Researcher: The target is a DUF1232 domain-containing protein from Cyanophyceae.

Target sequence: MQLNLLVLPEGLDRTLTDALTLCAQQSDPIDLTYLDDRIQAHLQRARFAAQTNPMVNVALVEAIAATYTHLLSRWSTLTDLATPWLKGAMLYFVETDDDDPDFDSPIGFEDDVEVLNACLRMAGLEELCLSPEDFD

Starting minibinder: GELFERLIESLIRLRRAARTRRIRRVLERQIRLLRKSDSDEEKYEIVEQFLDFFLKSELYEKYRNSKRGKELLRLMREILEERRRRRRRQ

Predicted structure:
Amino acid sequence: MQLNLLVLPEGLDRTLTDALTLCAQQSDPIDLTYLDDRIQAHLQRARFAAQTNPMVNVALVEAIAATYTHLLSRWSTLTDLATPWLKGAMLYFVETDDDDPDFDSPIGFEDDVEVLNACLRMAGLEELCLSPEDFD
Amino acid sequence: GELFERLIESLIRLRRAARTRRIRRVLERQIRLLRKSDSDEEKYEIVEQFLDFFLKSELYEKYRNSKRGKELLRLMREILEERRRRRRRQ
Repeated sequence: MQLNLLVLPEGLDRTLTDALTLCAQQSDPIDLTYLDDRIQAHLQRARFAAQTNPMVNVALVEAIAATYTHLLSRWSTLTDLATPWLKGAMLYFVETDDDDPDFDSPIGFEDDVEVLNACLRMAGLEELCLSPEDFD
Repeated sequence: GELFERLIESLIRLRRAARTRRIRRVLERQIRLLRKSDSDEEKYEIVEQFLDFFLKSELYEKYRNSKRGKELLRLMREILEERRRRRRRQ
């Protein structure tokens, strides 16, 4: 599936749009089993970090991972427009390296939620969008 | 104790003044985390981790010279000194 750079996910600032676009551009050769394995490994790292850092929002990262796992289980139903962006969002989540590292900030996974939600809206799946406040 | 409540009040005052959503979310999450913690030792750990984050963050850069930012930093340091004094006394 080729990425359509003329139609971008909406509602992201320029920094997040650029980061997501780079991930989406790299997504075509990456298979879904690899992504699922990386998502589970990232979740396990967050759970391990939470054993010593009470600021890690495990409930939020679990919700993000569950949402991606759900999307993977129904991948064939997703539009060709959205699938390169959703792959990019998964890559962004598992390789996230921002100014506030996910494990060191009280809101460390909230950029991941913004990226996920933008791609869900593009896919017509707004009902799956997360609100970080629900996981405080 | 009393110091944790004063810290929460300081966070609320800074949240009220904050103009960006990101800063408000940091402060709100921190307030909720402190309020839901049941043990002083967990609260001390939360404060220690937040102080480390704060000193590296845009929050510190923006508010380091303000009355509210100075108060917040002072309270966090006082809380962690209280923990050190308790451990030495025991």

Modeller: All structures and binding effects here are calculated predictions, which only experiments could confirm.

Researcher: What happens with p.Arg22Asn and p.Arg25His, in the binder's helix 2?

Modeller: Predicted affinity decreases sharply, and the starting design remains the parent. Binder Arg25 forms salt bridges with target Glu110 and Asp136, while Arg22 only grazes target Ile107. The mutant cannot be placed reliably. A short, mostly uncharged histidine probably cannot replace those bridges, though either substitution could contribute.

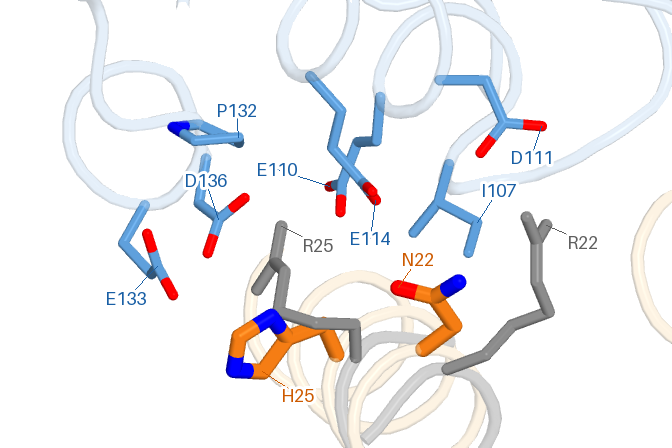
Binder p.Arg22Asn and p.Arg25His overlaid on the parent's pose, with old side chains gray, new ones orange and target residues, including Ile107, Glu110 and Asp136, blue. Here and below, any dashes link polar atoms that lie close in one sampled model; the discussion ignores those that don't recur across predictions.

Researcher: What about p.Val26Ile in helix 2 with p.Gln49Asn in helix 3?

Modeller: The pair is predicted to be beneficial, and this mutant becomes the parent. The larger Ile26 keeps valine's contact with target Ile107 and also reaches Pro106. Asn49, like glutamine, rests against target Asn53 and Met55, but adds a hydrogen bond to the Thr52 backbone. Either addition could explain the gain.

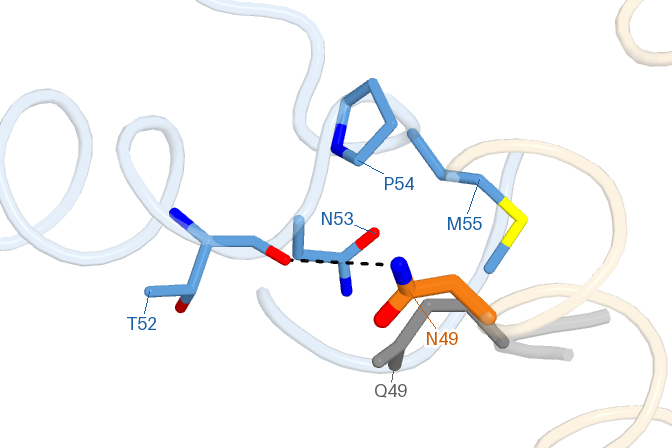
Binder p.Gln49Asn beside target Thr52, Asn53, Pro54 and Met55.

Researcher: And p.Leu33Phe in helix 2 with p.Asn49His?

Modeller: The calculation strongly disfavors them, so the parent stays. Phe33 extends leucine's contact with target Met55 to Pro54 and Pro106. His49 keeps target Thr52 and Asn53 but loses Met55, and binder Arg29 loses its hydrogen bond to the Met55 backbone. The bulkier rings may disturb the fit around that methionine.

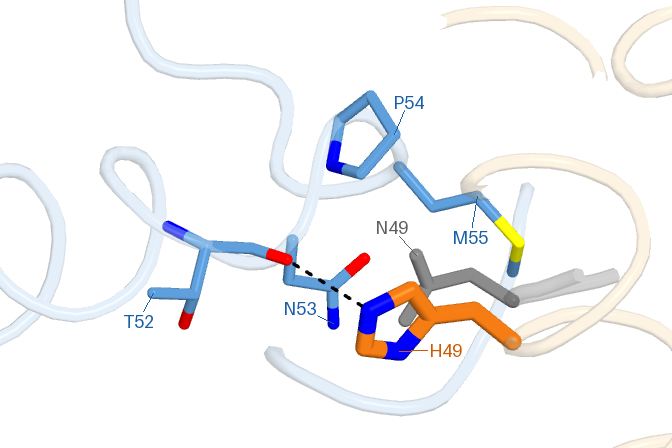
Binder p.Asn49His with target Thr52, Asn53, Pro54 and Met55.

Researcher: How do p.Arg25Tyr and p.Arg29Lys, both in helix 2, fare?

Modeller: They are predicted to be highly deleterious and are dropped. In the parent, Arg25 pairs with target Glu110 and Asp136, while Arg29 pairs with Asp136 and hydrogen-bonds to the target backbone at Met55 and Pro106. No dependable binding mode emerges for the mutant. Tyrosine lacks the charge and lysine lacks arginine's broad array of hydrogen-bond donors, and either could matter.

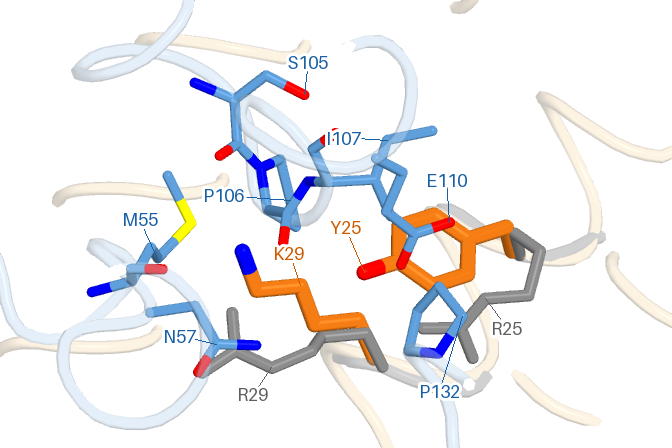
Binder p.Arg25Tyr and p.Arg29Lys laid onto the parent's pose, near target Met55, Pro106 and Glu110.

Researcher: What of p.Arg21Glu in helix 2 with p.Phe53Met in helix 3?

Modeller: Predicted affinity decreases greatly, leaving the parent in place. Binder Arg21 forms a salt bridge with target Glu133, and Phe53 lies against target Ser105 and Pro106. The mutant's placement is uncertain, so I can only infer charge repulsion from the glutamate, or poorer packing without the flat ring.

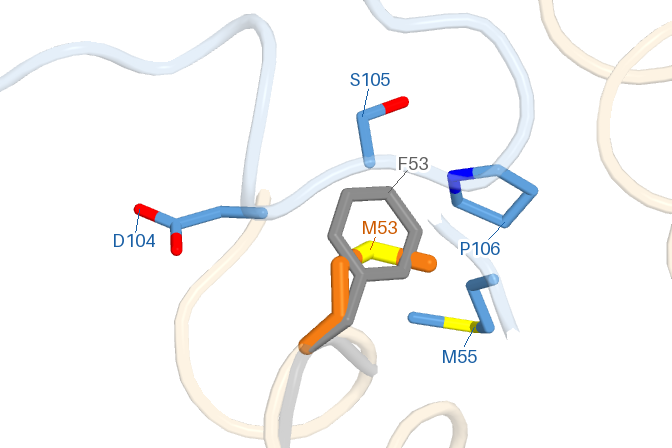
Binder p.Phe53Met overlaid on the parent's pose, by target Asp104, Ser105 and Pro106.

Researcher: And p.Arg21Lys with p.Phe50Val in helix 3?

Modeller: This mutant is heavily disfavored and is set aside. Its contacts cannot be modelled with confidence. Lysine retains the charge facing target Glu133, whereas valine removes much of the surface with which Phe50 covers target Met55 and Pro106. That suggests lost packing, but the substitutions are not separated.

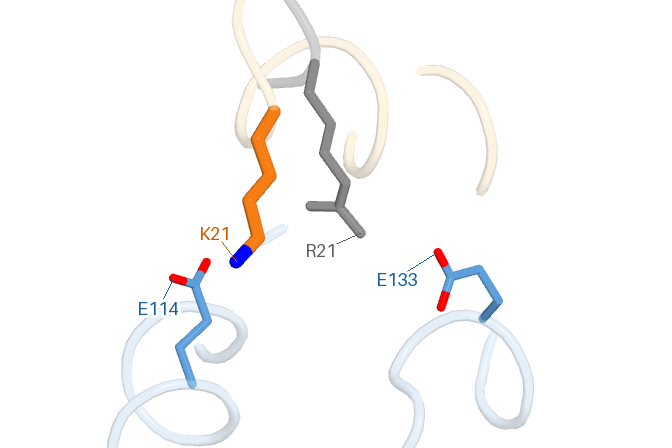
Binder p.Arg21Lys laid onto the parent's pose, with target Glu114 and Glu133.

Researcher: What does p.Arg29Lys do alongside p.Phe50Arg?

Modeller: The combination is predicted to be very deleterious, so the parent stands. No trustworthy complex emerges. Lysine may fail to reproduce Arg29's bonds to the target backbone, and arginine at binder position 50 would bring a charge against the nonpolar side chains of target Met55 and Pro106.

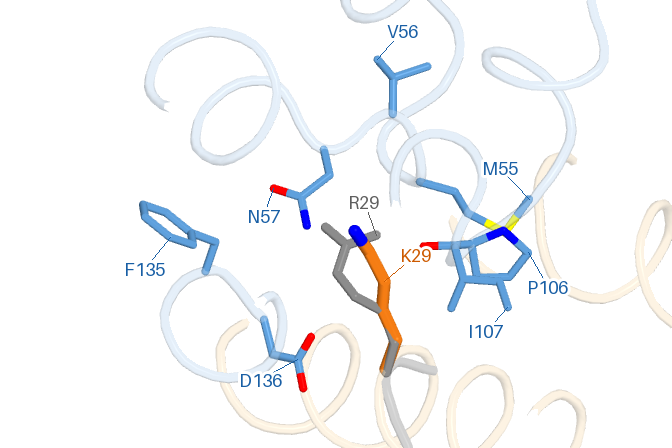
Binder p.Arg29Lys overlaid on the parent's pose, among target Met55, Asn57, Pro106 and Asp136.

Researcher: How about p.Arg32Met and p.Leu33Ile, neighbors in helix 2?

Modeller: Predicted affinity decreases steeply, and neither is kept. Met32 still touches target Asp136 but cannot form arginine's salt bridge. Ile33 keeps target Met55 and adds Pro106, and binder Arg22 gains a bridge to target Asp111. However, binder Arg29 loses its bond to the Met55 backbone and its packing with target Asn57 and Asp136, which may outweigh the additions.

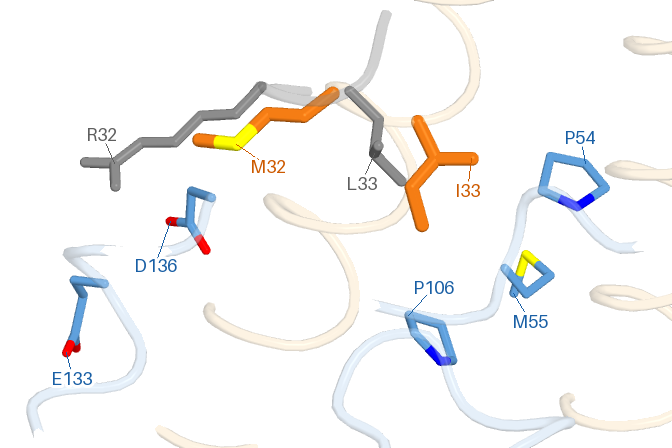
Binder p.Arg32Met and p.Leu33Ile with target Met55, Pro106 and Asp136.

Researcher: What follows from p.Arg16Glu in helix 1 and p.Glu45Arg in helix 3?

Modeller: Predicted affinity increases, making this mutant the parent. The contacts don't explain why: binder position 16 has no persistent target contact, position 45 touches target Pro54 before and after, and binder Arg29 actually loses its salt bridge to target Asp136.

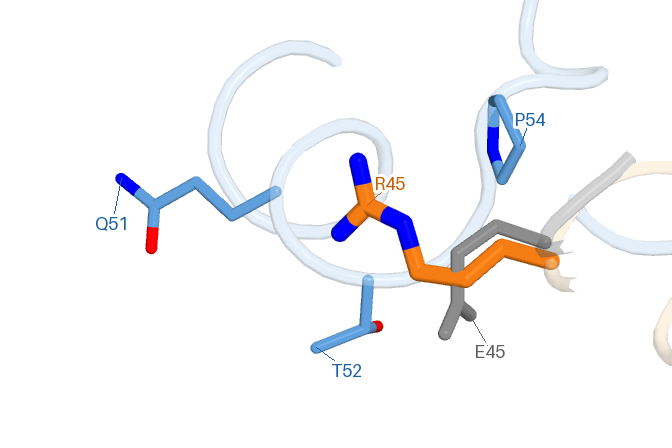
Binder p.Glu45Arg beside target Gln51, Thr52 and Pro54.

Researcher: And p.Ile26Ala with p.Arg32His?

Modeller: The calculation disfavors them by a wide margin, so the parent is retained. Ala26 touches target Ile107 but no longer Pro106. His32 stays against target Asp136, without arginine's salt bridge there or its hydrogen bond to the Glu133 backbone. Binder Arg21 also loses its bridge, although Arg29 regains its own. Reduced nonpolar coverage and lost polar bonds may both contribute.

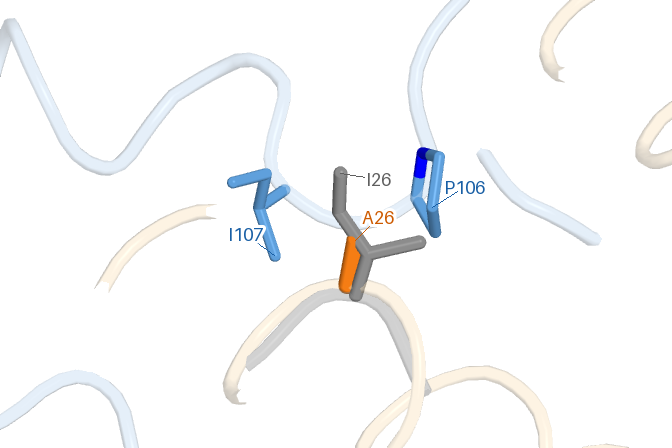
Binder p.Ile26Ala with target Pro106 and Ile107.

Researcher: What is the effect of p.Arg29Trp with p.Asn49Asp?

Modeller: It is predicted to be strongly deleterious, and both are discarded. The parent's Arg29 bonds to the target backbone at Met55 and Pro106, and its Asn49 lies against target Asn53 and Met55. The mutant has no reliable placement. Tryptophan may fit arginine's site poorly, while aspartate would put a charge beside the methionine.

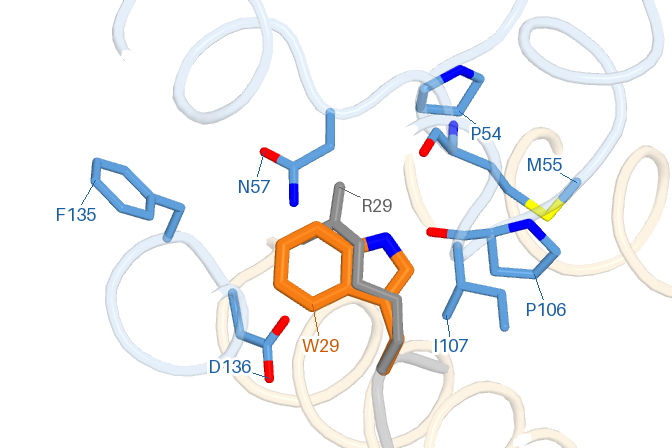
Binder p.Arg29Trp laid onto the parent's pose, near target Met55, Asn57 and Pro106.

Researcher: And p.Arg29Asp with p.Phe53Ile?

Modeller: Predicted affinity decreases drastically, so the parent is unchanged. The binding geometry is again unresolved. An aspartate side chain cannot donate Arg29's hydrogen bonds and might repel target Asp136, while branched isoleucine may cover target Ser105 and Pro106 less well than phenylalanine.

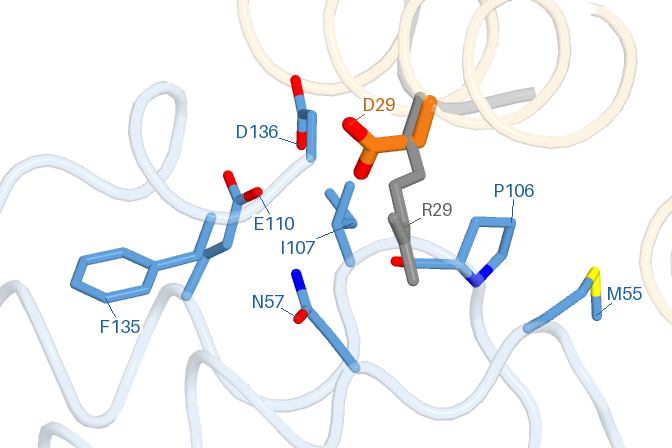
Binder p.Arg29Asp overlaid on the parent's pose, with target Met55, Pro106 and Asp136.

Researcher: What about p.Gln30Ile in helix 2 with p.Lys67Arg in helix 5?

Modeller: This mutant is favored by the calculation and takes over as the parent. Gln30 only brushes target Met55 and Pro106, whereas Ile30 settles against both, although binder Arg25 loses contact with target Ile107. Neither residue at binder position 67 engages the target steadily. Better hydrophobic packing at 30 is therefore the likelier cause, though it is not isolated.

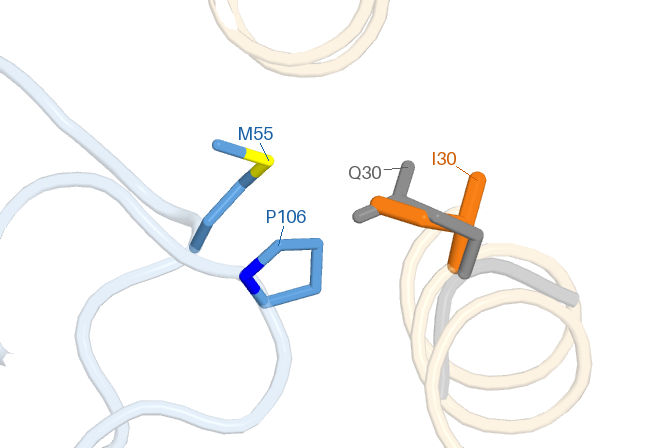
Binder p.Gln30Ile beside target Met55 and Pro106.

Researcher: How does p.Arg22Lys fare with p.Leu75Val in helix 5?

Modeller: The pair is predicted to be neutral and is not carried forward. Lys22 meets target Ile107 more fully than arginine does, while binder position 75 makes no lasting target contact. Binder Arg21 loses its salt bridge to target Glu133. These changes may cancel, or both may be minor.

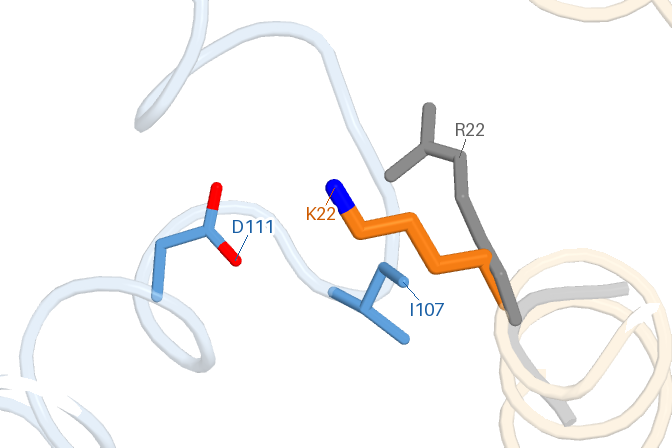
Binder p.Arg22Lys with target Ile107 and Asp111.

Researcher: And p.Glu42Leu in helix 3 with p.Arg83Tyr in helix 5?

Modeller: Predicted affinity is essentially unchanged, so the parent stays. Leu42 reaches target Pro54, where glutamate has no regular contact, but binder Ile26 loses target Pro106. Binder position 83 stays off the interface. One nonpolar contact may simply be traded for another.

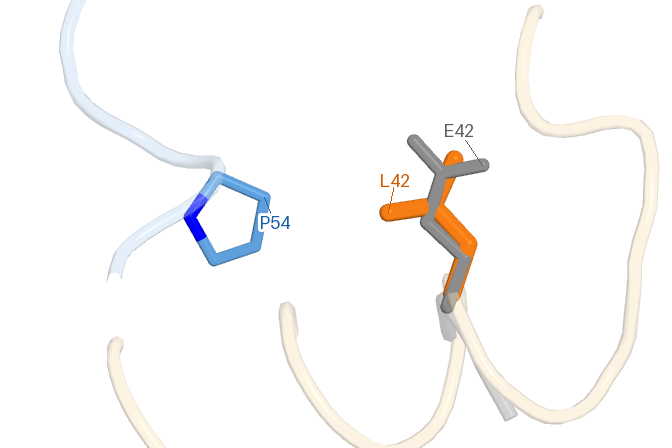
Binder p.Glu42Leu beside target Pro54.

Researcher: What happens with p.Arg22Lys and p.Arg32Lys?

Modeller: The calculation neither favors nor disfavors them, and the parent is kept. Lys22 again lies against target Ile107. Lys32 preserves arginine's contact with target Asp136 and forms a salt bridge that this parent lacks. Lysine seems tolerated at both positions, but the added contacts bring no clear predicted gain.

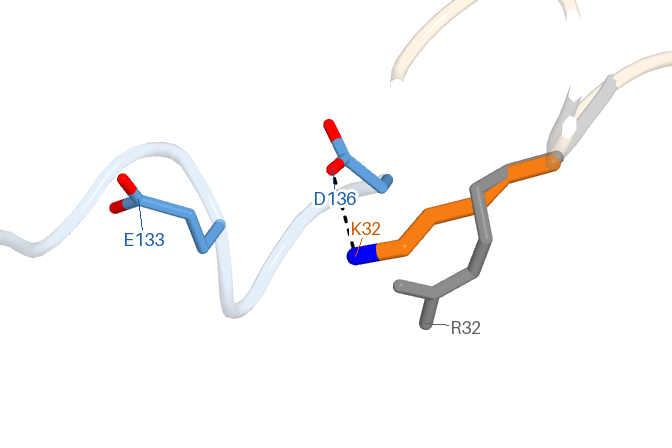
Binder p.Arg32Lys with target Glu133 and Asp136.

Researcher: Which design is best overall?

Modeller: It is the parent carrying p.Arg16Glu, p.Val26Ile, p.Gln30Ile, p.Glu45Arg, p.Gln49Asn and p.Lys67Arg. The calculation strongly favors it over the start, and its interface is modelled with confidence.

Its sequence is: GELFERLIESLIRLREAARTRRIRRILERIIRLLRKSDSDEEKYRIVENFLDFFLKSELYEKYRNSRRGKELLRLMREILEERRRRRRRQ

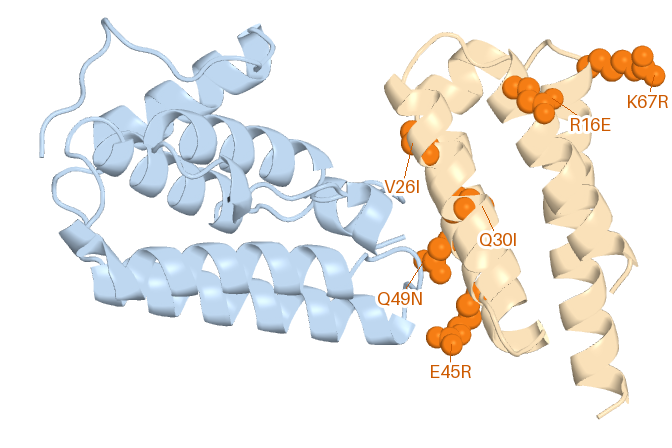
The whole final complex, with the target pale blue, the binder pale orange and side chains that differ from the start as orange spheres.

Researcher: What does this target want from a binder?

Modeller: The predictions favor nonpolar coverage of the target loops at Pro54, Met55, Pro106 and Ile107. Binder helix 2 supplies Ile26, Ile30 and Leu33, and helix 3 supplies Ile46, Phe50 and Phe53.

They also favor hydrogen-bond donors facing the target backbone. In the final model, binder Arg29 bonds to target Met55 and Pro106, Asn49 to target Thr52, Arg45 to target Gln51, and Lys36 to target Asp136. The target's acidic Glu110, Glu133 and Asp136 appear to suit positive side chains at binder positions 21, 25 and 32, with lysine acceptable at 32, although some individual salt bridges can be lost without an overall predicted penalty.

The predictions argue against replacing Arg29, even with lysine, removing those positive charges, shrinking Ile26, reshaping Leu33, giving up the rings at 50 and 53, or putting histidine or aspartate at 49. Because the substitutions come in pairs, each single-position preference remains an inference.